# Designing an antibody Fv against head completion nuclease

This site on head completion nuclease posed a problem of mixed chemistry. Its strands and loops placed acidic side chains, hydrophobic groups and a cluster of arginines close together, so a binder had to cover nonpolar surface without leaving buried charges unpaired.

Target sequence: MKWCDVTPSVTEWGSEEIIIPYISPVDGRRHRYFPDFYVKVKGKKYLVEVKPFKQTLEPKTQKRHTKRYINEVVTYAVNQAKWKAATEFCKDNSWEFMLITEKELKI

Starting antibody: VH: EVQLVQSGAEVKKPGSSVKVSCKASGGTFSKLIFSWVRQAPGQGLEWMGVIFLIRGYINYAQKFQGRVTITADESTSTAYMELSSLRSEDTAVYYCAREPETSSQLDSWGQGTLVTVSS VL: NFMLTQPHSVSESPGKTVTISCTRSSGSIGLFSVQWYQQRPGSAPTTVIYEDDRRPSGVPDRFSGSIDSSSNSASLTISGLKTEDEADYYCQSGGYYKLFTVFGGGTKLTVL

Predicted complex (target, then binder):
Amino acid sequence: MKWCDVTPSVTEWGSEEIIIPYISPVDGRRHRYFPDFYVKVKGKKYLVEVKPFKQTLEPKTQKRHTKRYINEVVTYAVNQAKWKAATEFCKDNSWEFMLITEKELKI
Amino acid sequence: EVQLVQSGAEVKKPGSSVKVSCKASGGTFSKLIFSWVRQAPGQGLEWMGVIFLIRGYINYAQKFQGRVTITADESTSTAYMELSSLRSEDTAVYYCAREPETSSQLDSWGQGTLVTVSS
Amino acid sequence: NFMLTQPHSVSESPGKTVTISCTRSSGSIGLFSVQWYQQRPGSAPTTVIYEDDRRPSGVPDRFSGSIDSSSNSASLTISGLKTEDEADYYCQSGGYYKLFTVFGGGTKLTVL
């Protein structure tokens, strides 16, 4: 069952109540990640992150490493570290981590 | 770079309420995370609660649940802490402090507000 | 749901080294940043160590922080003690599931 199929479900307060520690690939140090939403539906718990679909894609390799390209690669790496940590947290607790983009919301 | 200026000292009677203000300058107010911390005379630091305005998130220490209310007014860049049903043991210096999103460091502190509860 | 335990007081002579401990009662101390604050009488606390071992600008390098996972503790070490280091010191950290903060009970440092 996809997340969007439960759109009318009750949302509990506490979207930032879950803090996911992760190691940032930028500096190798612990940072805090605050997932966008925490939702409980019929006893099952979900952590939800909303991102543009483009930001879920690895930047295409470029021969010329402009500042913009480097920033895109760094942003992607940081997001991957965050989402991996959130996925591991959810698996350990019988929760589910979901990425939701405009593709899911348009339906 | 973030500066926090608090309201002046107050003398209160038992059973009343106090509302302490904390005006921020520097930074983007809605992105700030504010904690309230108190210190009774001769005692340690005691965390009371936090507001994360841009996320619409508030959390209170269990000890103060039901007596403390933390709010913010973006138009005046001011955070507030209200403590009700005051008792003599609520006599303390009350601090506001700010933390960045990436870590839990309280990197800016207000000057403190002395609240004295006496009959 | 955890406590940070510090010694009530420590003392040492000028020029010597002191270490103040901060032991976490539950959960791994290495999962969240530990901060150390200095507080002099009548003043708000100021940071001397953040993110376990970093110093803010203006804090002398004789202040250092460390983490010992085996004892589940953090330490603030002050070498080359000066009389101006006499103050109360607090450790601070957080947890997983909510935005909150815990302070240690505080340590009074006396420089004799």

All structures and outcomes here were predictions, with no affinity measurements behind them. Numbering runs sequentially along each chain, and antibody residues are marked VH or VL.

In the starting model, CDR-H2 met the target's acidic residues and Phe34, while CDR-H3 gathered around Arg32. CDR-L1 and CDR-L2 faced target Arg29 and Arg30, and CDR-L3 covered Ile18, Ile19, Pro21 and Phe89. This design served as the first lead.

1. VL Leu31Phe/Ser33Phe was a predicted regression from the starting design. VL Leu31 had hydrogen-bonded to target Arg30 through its backbone, and VL Ser33 had only grazed that arginine. The mutant could not be placed reliably, so crowding by the two new rings was only a possible explanation.

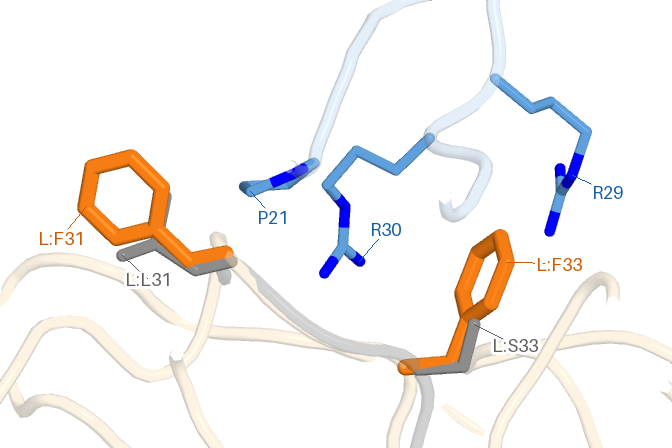
VL Leu31Phe/Ser33Phe near target Pro21, Arg29 and Arg30, with old side chains in gray, new ones in orange and target residues in blue. Each close-up shows one of several predicted models, with close polar atoms joined by dashes; a bond that most other predictions lack is treated as absent in the text.

2. Engineered into the starting design, VH Tyr57Phe/Glu99Asp loosened predicted binding. VH Tyr57 had rested against target Glu16 and Glu17, and VH Glu99 had formed a salt bridge with target Arg32. No dependable complex emerged. Losing a hydroxyl beside the acids, or shortening the carboxylate's reach, could have been responsible.

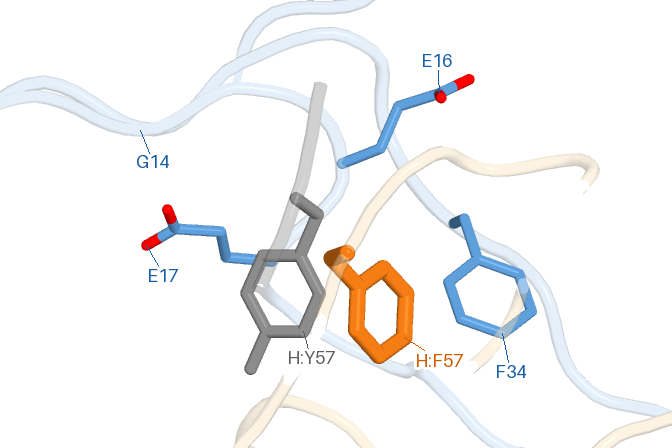
VH Tyr57Phe with target Glu16, Glu17 and Phe34.

3. With the starting design still the baseline, VL Tyr97Leu/Lys98Tyr lowered computed affinity. VL Tyr97 had lain against target Ile18 and Phe89, whereas VL Lys98 had scarcely reached the target. Leucine may have covered that hydrophobic patch less well, but the mutant's placement was uncertain and neither substitution was tested alone.

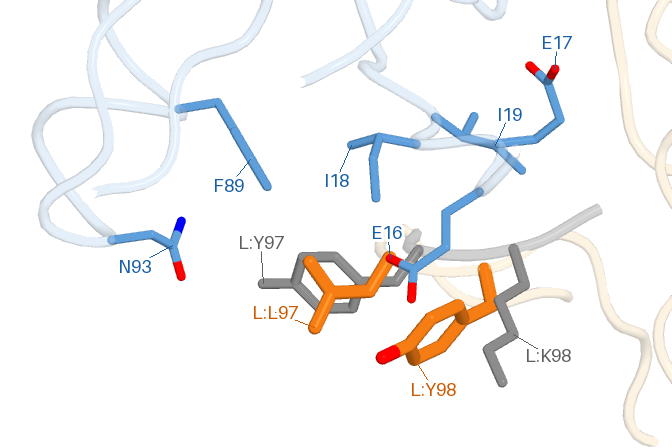
VL Tyr97Leu/Lys98Tyr with target Glu17, Ile18, Ile19 and Phe89.

4. When VL Leu31Lys/Tyr96Gln was made, the antibody was predicted to bind better, and this mutant became the current lead. VL Lys31 lost the backbone hydrogen bond to target Arg30. VL Gln96 gave up tyrosine's packing against target Pro21, but touched Phe89 and hydrogen-bonded to the Ile19 backbone through both its main chain and its side chain. Pairing with that strand plausibly outweighed the losses, though neither substitution could be credited separately.

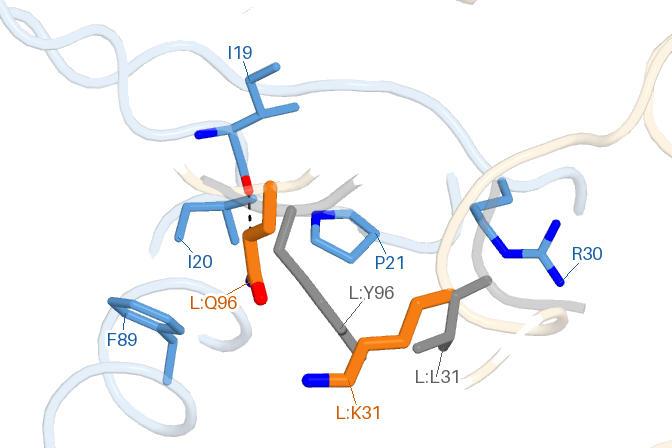
VL Leu31Lys/Tyr96Gln with target Ile19, Pro21, Arg30 and Phe89.

5. VL Phe32Asp/Gly95Leu was a large predicted regression from the current lead. VL Phe32 had covered target Ile19 and Pro21, with VL Gly95 just brushing Ile19. The mutant found no convincing position. A carboxylate would suit this nonpolar surface poorly, and leucine might not fit where glycine had sat.

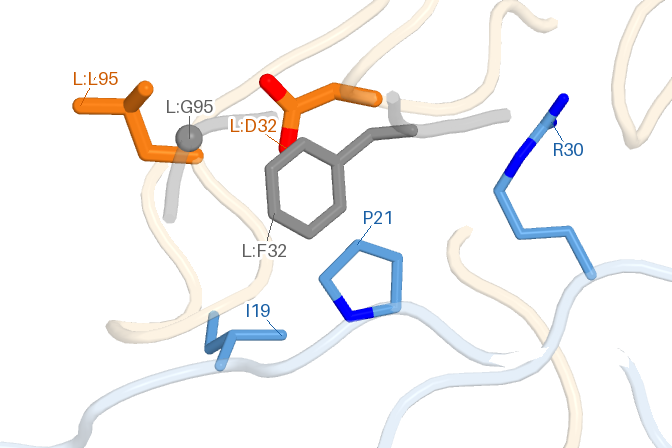
VL Phe32Asp/Gly95Leu laid onto the earlier design's pose, with target Ile19, Pro21 and Arg30.

6. Engineered into the current lead, VL Arg54Tyr roughly preserved predicted binding and was not carried forward. The CDR-L2 arginine had pressed against target Arg29 despite their like charges. Tyrosine kept the packing and replaced the repulsion with a hydrogen bond, but VL Gln96 lost its side-chain bond to the target Ile19 backbone. Gain and loss may have cancelled.

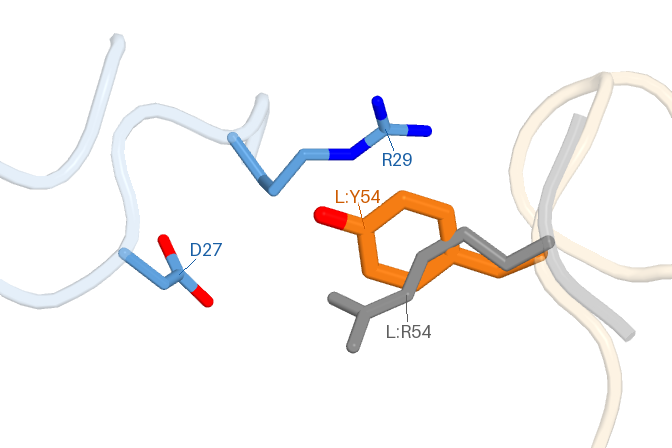
VL Arg54Tyr with target Asp27 and Arg29.

7. With the current lead as the baseline, VH Arg55Met/VL Tyr97Ala sharply lowered computed affinity. VH Arg55 had formed salt bridges with target Glu17 and Asp36 and hydrogen bonds to the backbone of Phe34, Pro35 and Asp36. Methionine could supply neither, and alanine lacked the ring that had covered target Ile18 and Phe89. No reliable structure resulted, and either loss could have mattered.

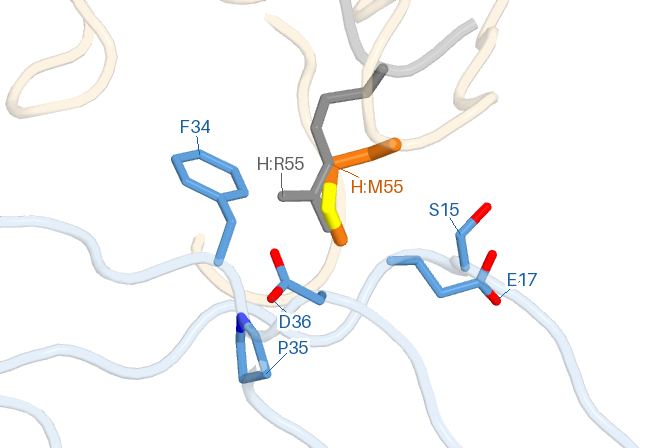
VH Arg55Met with target Glu17, Phe34, Pro35 and Asp36.

8. Once VH Glu101Tyr/Thr102Arg was made, the antibody was expected to bind better, and both substitutions were kept. These CDR-H3 positions retained their backbone bonds to target Arg32, although VH Tyr101 lost glutamate's packing against Phe34. VH Arg102 added a salt bridge to target Asp27 and a hydrogen bond to His31, perhaps enough to offset its closeness to Arg29. Elsewhere, CDR-H2 gained packing against target Ser15 and Glu17, and the VL Lys31 backbone bonded to target Arg30.

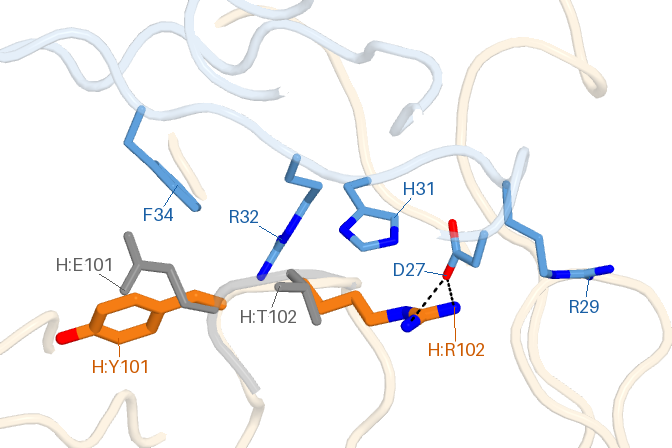
VH Glu101Tyr/Thr102Arg with target Asp27, Arg29, His31, Arg32 and Phe34.

9. VH Ser103Gly/VL Lys98Leu marked a steep predicted regression from the current lead. VH Ser103 had bonded to target Arg32, while VL Lys98 had paired with the target Glu17 backbone and leaned on Glu16. Both bonds used the antibody's main chain, so their loss was not inevitable, yet the mutant had no trustworthy placement. Added loop flexibility, or a missing positive charge near the acids, might have contributed.

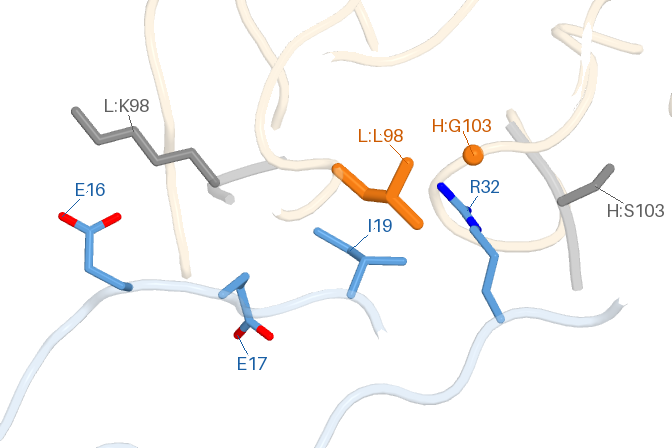
VH Ser103Gly/VL Lys98Leu laid onto the earlier design's pose, with target Glu16, Glu17 and Arg32.

10. Introduced into the current lead, VH Ile54Pro/Arg102Thr loosened modelled binding. VH position 54 made no lasting target contact in either form. VH Thr102 lost the salt bridge to target Asp27 and only skimmed His31 and Arg32, while VL Lys31 and VL Lys98 lost their backbone bonds. Threonine had engaged this strand in earlier leads, so the proline may have added an indirect disturbance.

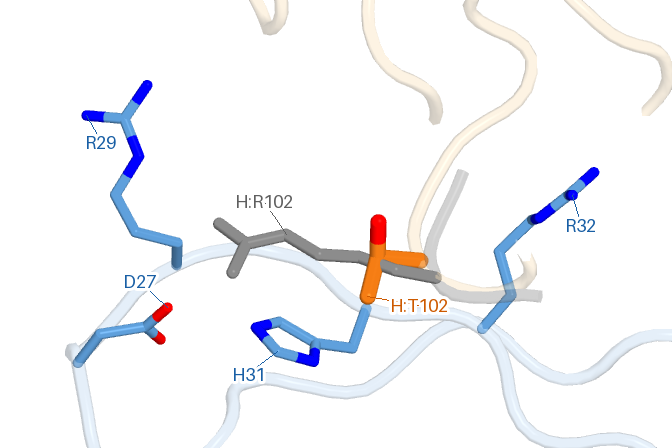
VH Arg102Thr with target Asp27, Arg29, His31 and Arg32.

11. Against the current lead, VL Phe100Thr raised predicted affinity and was carried forward. Neither residue at this CDR-L3 position touched the target consistently, and the only contact change was a lost hydrogen bond between VL Tyr97 and target Asn93. The contacts did not explain the gain.

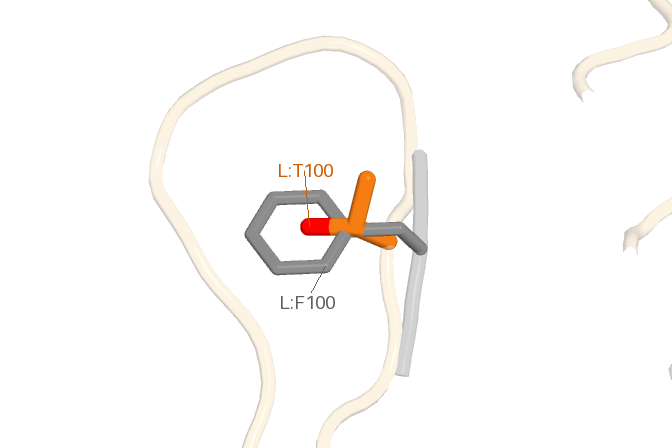
VL Phe100Thr, with no target residue close enough to be drawn.

12. When VH Arg55Lys/Arg102Phe was made, the antibody was predicted to bind worse. VH Lys55 kept the salt bridge to target Glu17 but lost the bond to the Phe34 backbone. VH Phe102 kept its packing and main-chain pairing but gave up the polar links to target Asp27 and His31. New packing of VH Tyr101 against target Phe34 apparently did not compensate.

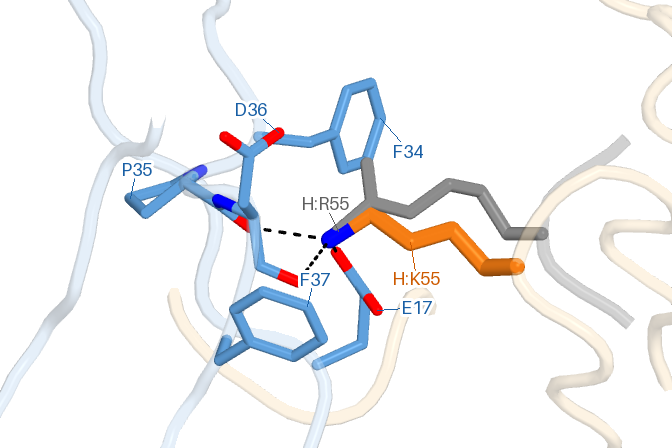
VH Arg55Lys with target Glu17, Phe34, Pro35 and Asp36.

13. VL Ser33Asn/Gln96Tyr was a predicted improvement and became the current lead. Where serine had hardly reached target Arg30, VL Asn33 packed against it and hydrogen-bonded to its backbone and side chain. The restored VL Tyr96 lost glutamine's side-chain bond but kept the main-chain pairing with target Ile19 and covered both Pro21 and Phe89, so that pairing did not require glutamine. Together, the gains seemed to outweigh lost contacts from VH Arg55 to target Asp36 and from VL Lys98 to target Glu16.

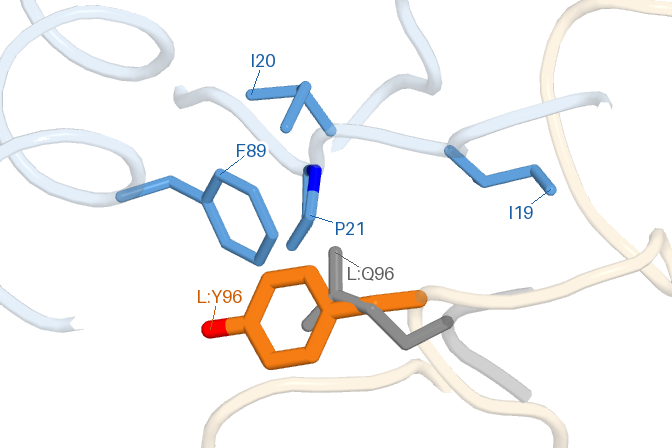
VL Gln96Tyr with target Ile19, Pro21 and Phe89.

14. Built into the current lead, VH Arg55Met/Tyr57Asn greatly loosened predicted binding. VH Met55 merely grazed target Glu17, losing arginine's salt bridge and its bonds to the Phe34 and Pro35 backbone. VH Asn57 hydrogen-bonded to target Glu17 but no longer covered Ser15 and Glu16. Both mutants containing VH Met55 fared far worse, which implicated the arginine without isolating it.

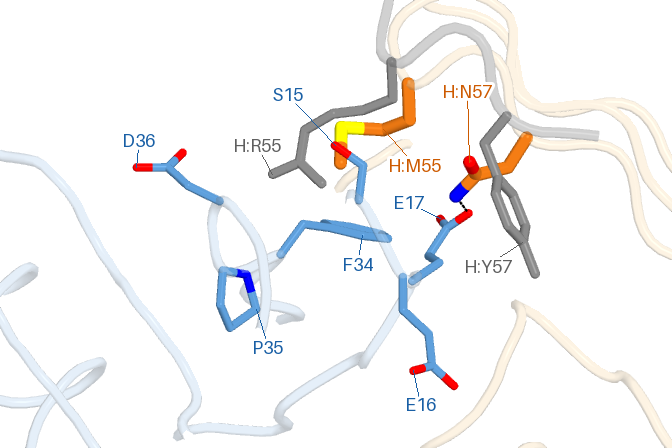
VH Arg55Met/Tyr57Asn with target Ser15, Glu16, Glu17, Phe34 and Pro35.

15. With the current lead as the baseline, VL Phe32Ser/Tyr97Arg lowered computed affinity by a wide margin. VL Ser32 lost the packing against target Pro21. VL Arg97 still met target Phe89 but left Ile18 and Trp95, and it took over the Ile19 backbone pairing from VL Tyr96, which came away from Phe89. Removing both rings probably cost hydrophobic coverage and shifted CDR-L3.

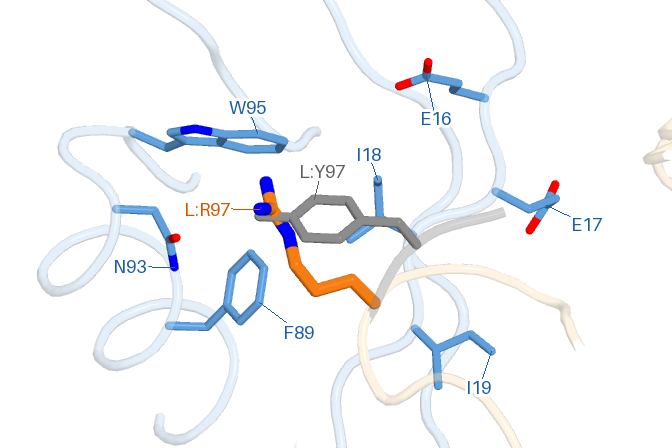
VL Tyr97Arg with target Ile18, Ile19, Phe89 and Trp95.

The best design overall was mutant 13, predicted to bind far better than the start and with a confidently modelled interface. It carried VH Glu101Tyr/Thr102Arg and VL Leu31Lys/Ser33Asn/Phe100Thr.

Final antibody: VH: EVQLVQSGAEVKKPGSSVKVSCKASGGTFSKLIFSWVRQAPGQGLEWMGVIFLIRGYINYAQKFQGRVTITADESTSTAYMELSSLRSEDTAVYYCAREPYRSSQLDSWGQGTLVTVSS VL: NFMLTQPHSVSESPGKTVTISCTRSSGSIGKFNVQWYQQRPGSAPTTVIYEDDRRPSGVPDRFSGSIDSSSNSASLTISGLKTEDEADYYCQSGGYYKLTTVFGGGTKLTVL

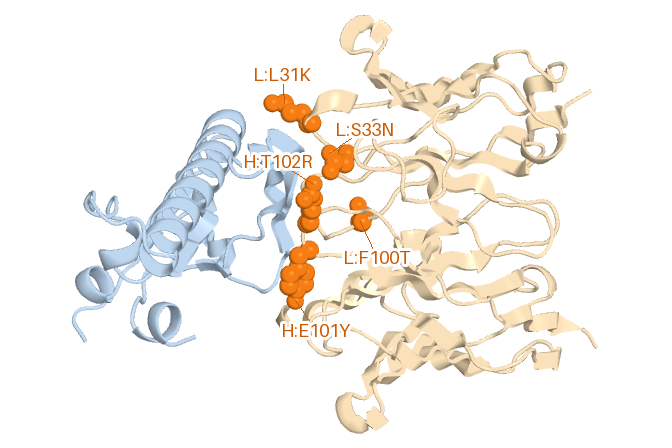
The whole final complex, with the target in pale blue, the antibody in pale orange and side chains that differ from the start as orange spheres.

At the charged parts of this target, the predictions favored complementary side chains that could also form hydrogen bonds. VH Arg55 served target Glu17 and the backbone at Phe34 and Pro35, while VH Arg102 served target Asp27 and His31. The acids VH Glu99, VL Glu51, VL Asp52 and VL Asp53 faced the target's arginines, joined by the amide of VL Asn33.

For packing, the predictions favored aromatic rings: VL Phe32 and VL Tyr96 over target Pro21, VL Tyr97 against target Ile18, Phe89 and Trp95, and VH Tyr57 along target Ser15 to Glu17. Main-chain pairing from VH Arg102, VL Tyr96 and VL Lys98 tied the loops to the target's strands.

The changes to avoid were replacing either of those VH arginines, exchanging the rings at VL 32 and VL 97 for small or charged side chains, and possibly altering loop shape by adding or removing glycine or introducing proline. Because most substitutions came in pairs, these preferences were better supported in combination than at any single position.